Side-chain swaps in a nanobody against an Lcl C-terminal domain-containing protein

The target is an Lcl C-terminal domain-containing protein from Nitrospinota.

Target sequence: MTEQARFVDNGNGTITDNKLQLMWKKTDSFQDTKKWQNWFRGHEYMQIVNLEKFGGFDDWRFPYEDEAFSLLELDKTNKDKYGDDIYLDAVFEPGSAGVTWTEDVKESAALVVQYEDGVKVWPSQYANLNMAVRLCRNLT

Starting nanobody, numbered sequentially: QLQLVESGGGLVQAGGSMRLSCAASGSVSDGYSGWHRQAPGKQRELVAAILDELKASDDSVKGRFTISRDNTKNTVYLQMNSLKVEDTAVYYCARTQYDEHPTTYWGQGTQVTVSS

Predicted complex (target, then binder):
Amino acid sequence: MTEQARFVDNGNGTITDNKLQLMWKKTDSFQDTKKWQNWFRGHEYMQIVNLEKFGGFDDWRFPYEDEAFSLLELDKTNKDKYGDDIYLDAVFEPGSAGVTWTEDVKESAALVVQYEDGVKVWPSQYANLNMAVRLCRNLT
Amino acid sequence: QLQLVESGGGLVQAGGSMRLSCAASGSVSDGYSGWHRQAPGKQRELVAAILDELKASDDSVKGRFTISRDNTKNTVYLQMNSLKVEDTAVYYCARTQYDEHPTTYWGQGTQVTVSS
Repeated sequence: MTEQARFVDNGNGTITDNKLQLMWKKTDSFQDTKKWQNWFRGHEYMQIVNLEKFGGFDDWRFPYEDEAFSLLELDKTNKDKYGDDIYLDAVFEPGSAGVTWTEDVKESAALVVQYEDGVKVWPSQYANLNMAVRLCRNLT
Repeated sequence: QLQLVESGGGLVQAGGSMRLSCAASGSVSDGYSGWHRQAPGKQRELVAAILDELKASDDSVKGRFTISRDNTKNTVYLQMNSLKVEDTAVYYCARTQYDEHPTTYWGQGTQVTVSS
């Protein structure tokens, strides 16, 4: 009896995360728009993804810190937009920003998780260079 | 302050087509724009949006309405095809700017009336 894989590629641009009981988009906002997104533009991207009912769903959201950080896996290798190594499962589309915004906010900053090194940073919500968001949703 | 002017509305027969325009008073090289509508007795609803290269439309108008943008004219368009009586509403364009904080600017609206 084989152990259940953490990630299942659903074949429609969505990834089921069996560890967190979440669904992730296979592509991030940079891959979808060809532009970096500050925190606010990331939410407009989310609204568009929901308006299109991507994958048949309209409840896509930003991840929280623990959800975003859980995607960091030191034994996994993927490539970011620049071709640099990042610690993401290969199930996710290569060429991402290699980071994600979260819904964790303090004052005018929001938390970003970086998959190059697992560092958590608090840039301004208006910072956009190299910034993107990977959306998720609850499986329910 | 960004000003938005909608144009192109009017009376149209069901099954017809119409293109709305939303001209901005300033340069916007990229960003978020949306078309909303408000029918009598209903809440304003988002029907189509564009963010950079990404476009979307609501299920009620999917396949019939298409948002587009011409950055050289600072104008956003809504192409409306196969119009139905239920599309009758005041149509508003909106743009959001994110410099210091998000600010959404609205036009004054243009009436679209679809007759059977």

All structures and binding effects here are computed rather than measured, and may be mistaken.

Round 1. D52T/E100Y changes a CDR2 aspartate that rests on target K35 and hydrogen-bonds to target Q37, and a CDR3 glutamate whose backbone bonds to target Y126. The pair is predicted to be neutral, so the starting design remains the running best. T52 keeps the packing without the hydrogen bond, while Y100 keeps the backbone bond, which probably depends little on the side chain.

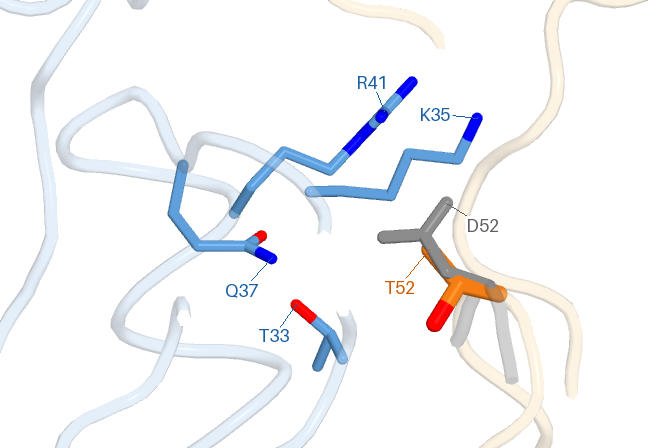
D52T, with the old side chain in gray, the new one in orange, and target T33, K35, Q37 and R41 in blue. Throughout, dashed lines are the polar contacts of just the one model drawn; the text goes by what most predictions agree on, which may be fewer bonds.

Round 2. D58F/D99N replaces two aspartates that only graze the target, at L51 and Y126 respectively. These swaps are expected to reduce affinity and are dropped. The variant cannot be placed reliably on the target, so its contacts offer no explanation.

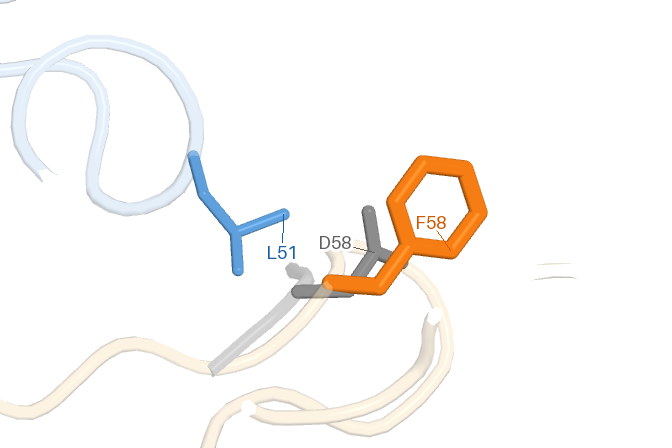
D58F beside target L51.

Round 3. G31Q/A49L enlarges two small residues: G31 in CDR1 lies at the edge of target R41, and A49 in CDR2 brushes target I48 and L51. The combination is predicted to be deleterious and is set aside. No dependable model of the complex emerges, but one or both sites may lack room for a larger side chain.

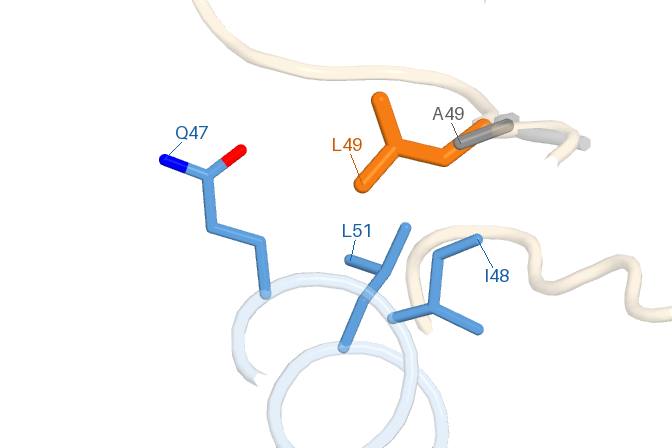
A49L with target Q47, I48 and L51.

Round 4. Y32F removes the hydroxyl from a CDR1 ring that lies against E44 and I48 on a target helix. The swap is expected to enhance affinity and enters the running best. F32 touches the same two residues, suggesting that the ring does the useful work. The hydroxyl may have been costly to strip of water beside the nonpolar target I48.

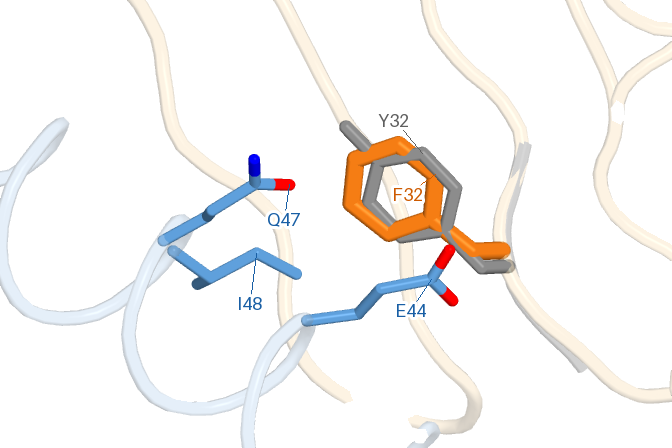
Y32F with target E44, Q47 and I48.

Round 5. D52G/K55T removes two charges from CDR2. In the running best, D52 contacts target K35 and forms a salt bridge with target R41, while K55 just reaches target E52. Predicted to be beneficial, both swaps are carried forward. G52 only skims target T33 and K35, as T55 does target I48 and E52, but their neighbours gain contacts. Binder L51 now meets target T33, and binder E53 lies against target K34 and makes a backbone-to-backbone hydrogen bond with target T33. Glycine's flexibility may let the loop settle closer, although neither swap is tested alone.

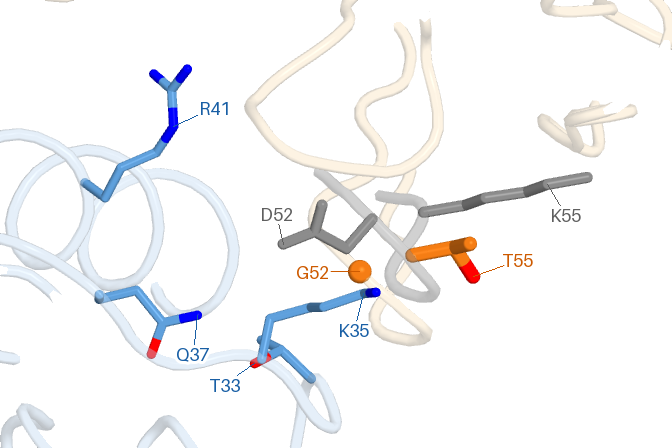
D52G/K55T with target T33, K35, Q37 and R41.

Round 6. S29P/G52P puts prolines in CDR1 and CDR2, where S29 lightly touches target K35 and G52 lightly touches target T33 and K35. This is expected to reduce affinity sharply, and the running best stands. The variant has no reliably modelled binding mode. Proline restricts the backbone and lacks an amide hydrogen, so either loop could be forced out of shape.

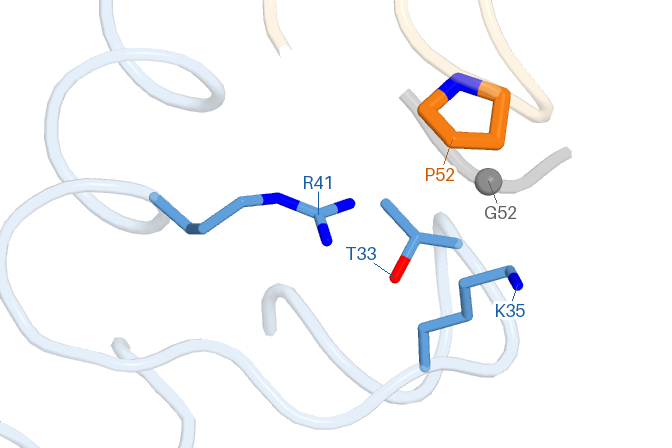
G52P near target T33, K35 and R41.

Round 7. D58M/T96Y alters D58, which now rests on target L51, and T96 in CDR3. The threonine lies against target E44 and hydrogen-bonds to it, while its backbone bonds to target R41. The pair is predicted to be strongly deleterious and is discarded. The new contacts are uncertain, but a tyrosine ring plausibly cannot fit where a short polar side chain approaches the helix so closely.

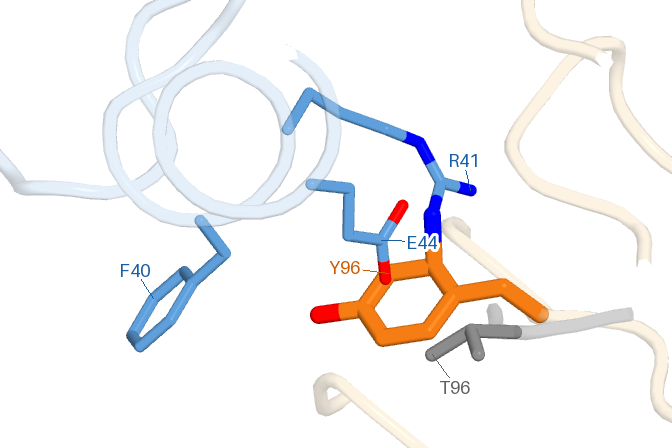
T96Y with target F40, R41 and E44.

Round 8. E53Y/L54H changes adjacent CDR2 residues. E53 has its backbone bond to target T33 and its contact with target K34, and L54 nestles among target D32, T33, Y45 and I48. A large reduction in affinity is expected, and neither swap is kept. No trustworthy pose results. Histidine, being flat and polar, may be a poor substitute for leucine against target Y45 and I48.

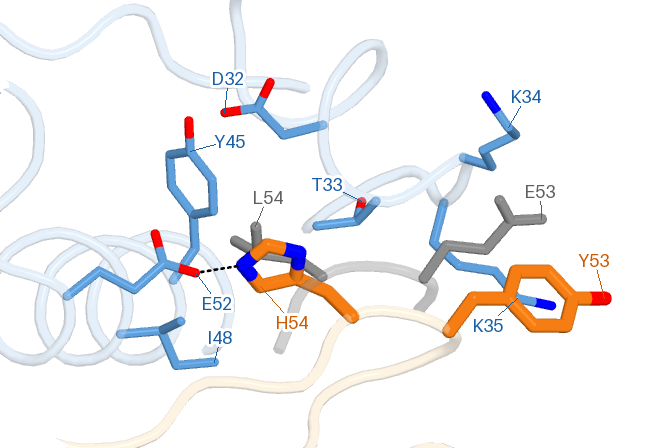
E53Y/L54H among target D32, T33, K34, K35, Y45, I48 and E52.

Round 9. S57K/T96R introduces two long, positively charged side chains. The backbone of S57 hydrogen-bonds to target E52, and T96 engages target R41 and E44. The variant is predicted to be highly deleterious and goes no further. Its placement is unresolved, but the nearby target glutamates do not appear to make positive charge sufficient. As in round 7, excess bulk at binder position 96 is a possible cause.

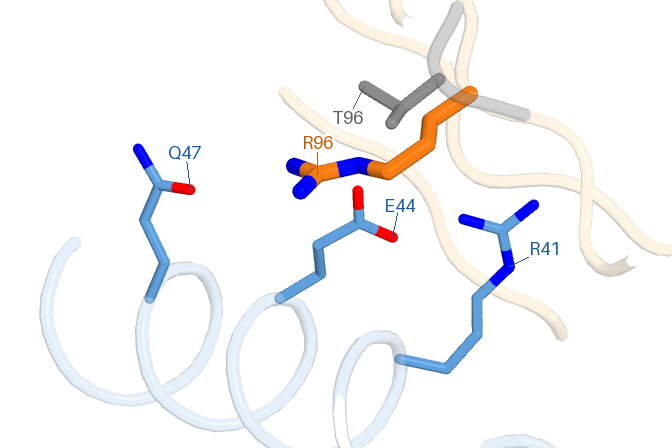
T96R, with the variant laid onto the earlier design's pose, near target R41, E44 and Q47.

Round 10. L54H/P102Y replaces the leucine seated among target D32, T33, Y45 and I48, together with a CDR3 proline that leans on target F40. The swaps are expected to reduce affinity greatly and are rejected. The complex cannot be modelled with confidence. L54H is shared with round 8, which casts suspicion on it, though its partner swap could contribute each time.

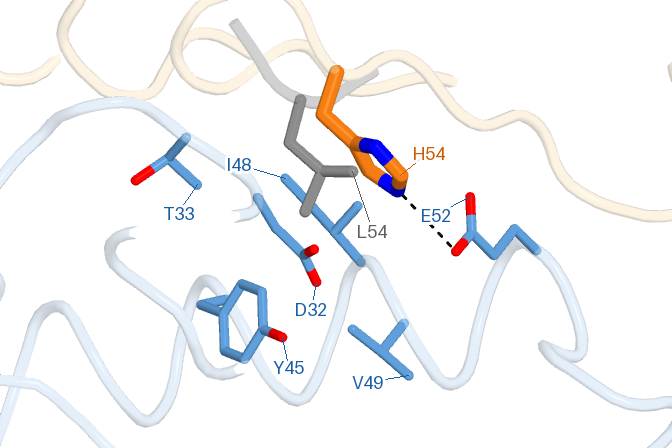
L54H with target D32, T33, Y45, I48, V49 and E52.

Round 11. E53V acts alone on the residue that lies along target K34 and pairs its backbone with that of target T33. The prediction is deleterious, so glutamate stays. V53 touches both target residues but loses the backbone bond, while binder D30 gains a backbone hydrogen bond to target R41. Losing the pairing may matter, as may losing a long, negatively charged side chain beside a lysine.

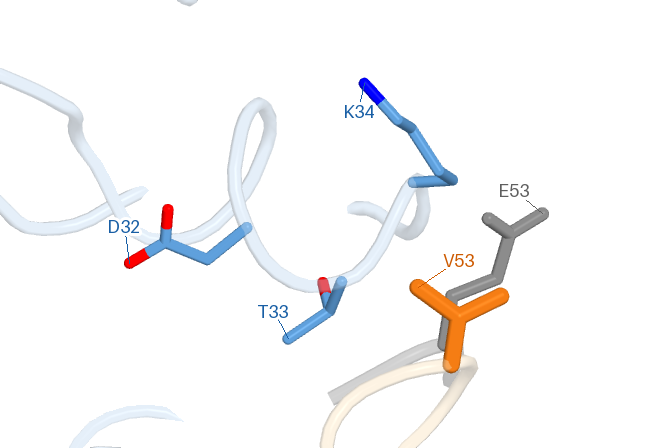
E53V beside target D32, T33 and K34.

Round 12. A56G/Y98S trims two side chains. A56 contacts target I48, L51 and E52, while Y98 spreads over target F40, R41, E44 and Y126 and hydrogen-bonds to that glutamate. The pair is expected to enhance affinity and becomes the running best. G56 merely brushes its former partners, S98 retains only target R41, and binder L51 loses its contact with target I48. These losses do not explain the gain, and neither swap can be credited separately.

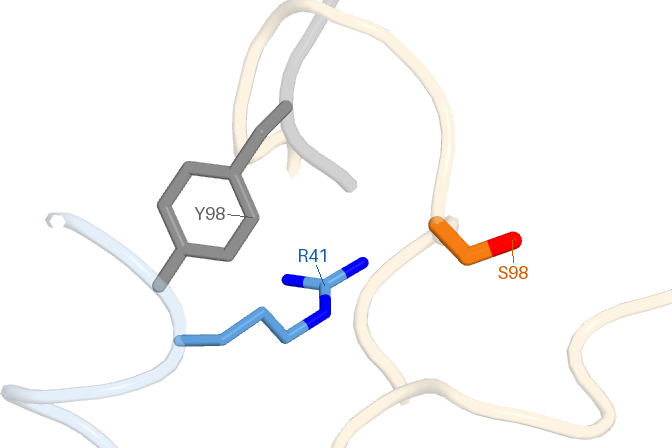
Y98S, with the old binder laid onto the new pose, beside target R41.

Round 13. E53T/H101R changes the glutamate that engages target T33 and K34, and a CDR3 histidine that hydrogen-bonds to target Y126. Together they are predicted to be deleterious and are not retained. T53 preserves the earlier contacts and adds hydrogen bonds to the backbone of target D32 and T33, whereas R101 hardly reaches target Y126. The added bonds apparently fail to offset the loss of the histidine's bond, the glutamate's charge, or both.

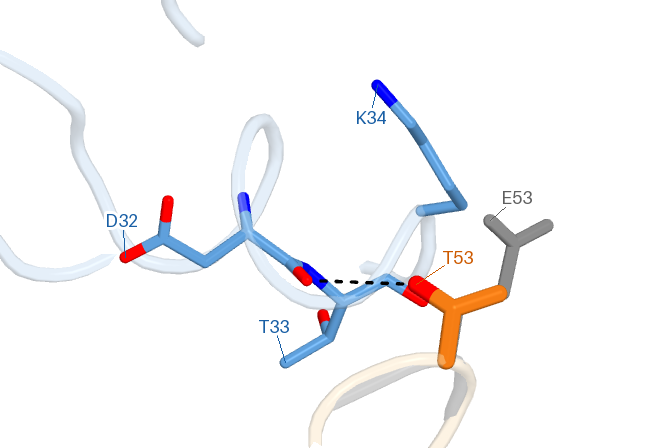
E53T with target D32, T33 and K34.

Round 14. L54I/D99N makes two conservative changes. L54 currently sits against target T33, Y45 and I48, and D99 has no persistent target contact. Affinity is expected to fall, leaving the running best unchanged. I54 keeps those partners and adds target D32. Elsewhere, binder D30 gains packing against target K35, and binder T96 loses its packing against target E44. Isoleucine's different branching may shift the fit, but D99N also appears in the unfavorable round 2 and could be responsible.

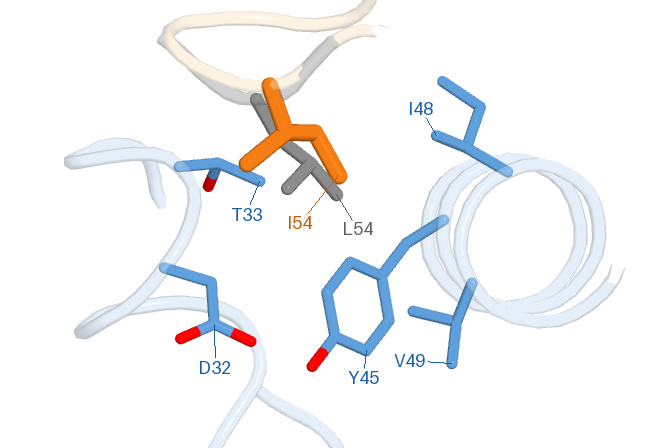
L54I among target D32, T33, Y45, I48 and V49.

Round 15. S98F places an aromatic ring where serine touches only target R41. This single swap is predicted to be beneficial and joins the running best. F98 keeps that contact and extends to target F40 and Y126. The gain probably comes from covering two aromatic side chains and the arginine with a broad nonpolar surface.

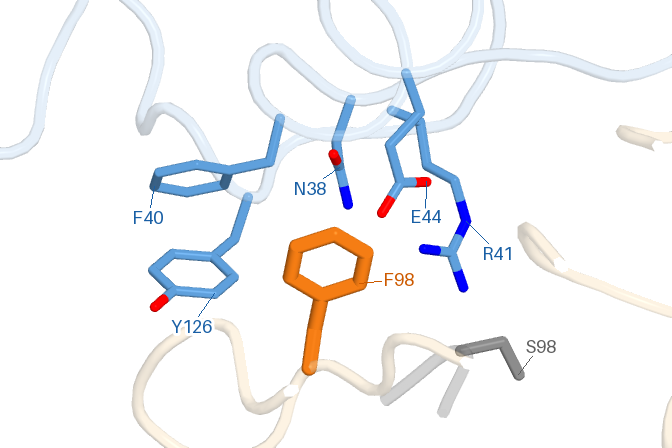
S98F, with the old binder laid onto the new pose, among target N38, F40, R41, E44 and Y126.

Round 16. E53G/F98Y removes the side chain lying on target K34 and adds a hydroxyl to the ring that contacts target F40, R41 and Y126. The pair is expected to reduce affinity substantially and is dropped. G53 keeps the backbone bond to target T33 but loses target K34. Y98 gives up target Y126 for packing and a hydrogen bond with target E44. Either swap could be costly, though every variant that replaces E53 is predicted to bind less well.

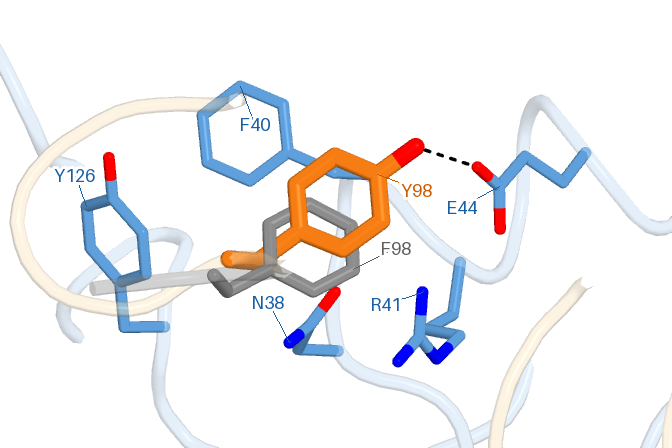
F98Y with target N38, F40, R41, E44 and Y126.

Round 17. G31S adds a small polar side chain to the CDR1 glycine that grazes target R41. The swap is predicted to be deleterious, and glycine is retained. S31 makes the same marginal contact, so the interface gives no clear reason. Taken with round 3, this suggests that the loop may need a backbone shape best suited to glycine.

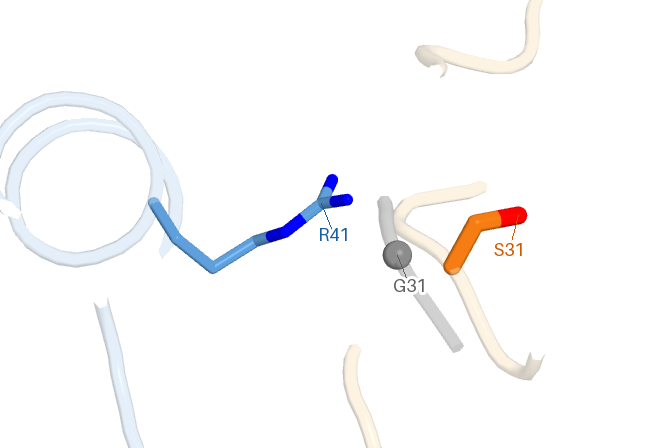
G31S near target R41.

Round 18. P102R exchanges the proline resting on target F40 for a flexible, positively charged residue. It is expected to reduce affinity and is not adopted. R102 still contacts target F40 and forms a salt bridge with target E44, but binder E100 loses its backbone bond to target Y126. Proline may hold CDR3 in a useful shape, which would also fit the result for P102Y in round 10.

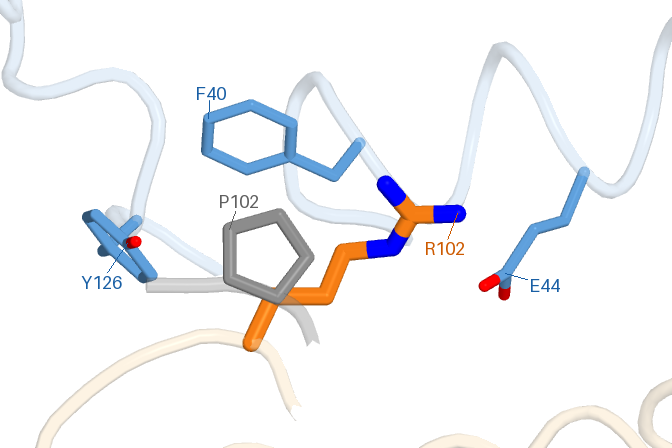
P102R with target F40, E44 and Y126.

The best design overall is the one from round 15, which differs from the start by Y32F/D52G/K55T/A56G/Y98F. Its interface is modelled with confidence, and the combined swaps are expected to enhance affinity greatly.

Final nanobody: QLQLVESGGGLVQAGGSMRLSCAASGSVSDGFSGWHRQAPGKQRELVAAILGELTGSDDSVKGRFTISRDNTKNTVYLQMNSLKVEDTAVYYCARTQFDEHPTTYWGQGTQVTVSS

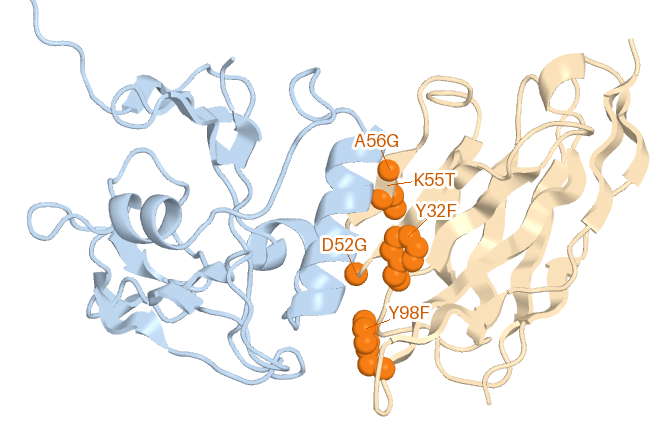
The whole final complex, with the target in pale blue, the binder in pale orange, and side chains that differ from the start as orange spheres.

On this target, the predictions favor a binder that covers the helical face with well-fitted nonpolar side chains. Binder F32 meets target E44 and I48, binder L51 and L54 meet target T33 and Y45, and binder L46 and A49 meet target L51 and I48 respectively. In CDR3, they favor phenylalanine at 98 against target F40, R41 and Y126, proline at 102 against target F40, and a compact threonine at 96 bonded to target E44.

Polar contacts complete the modelled interface. Binder D30, D59 and K62 form salt bridges with target K35, K53 and E52 respectively, although these positions are never varied. Glutamate is preferred at binder position 53, beside target K34 and backbone-paired with target T33. Glycine is favored at binder position 31 and, on the evidence of paired swaps only, at 52 and 56.

The predictions disfavor variants with bulky residues at binder position 96, replacements for binder E53, L54 or P102, or prolines at 29 and 52 together. They also caution against adding a hydrogen bond or salt bridge at the expense of existing packing or loop contacts.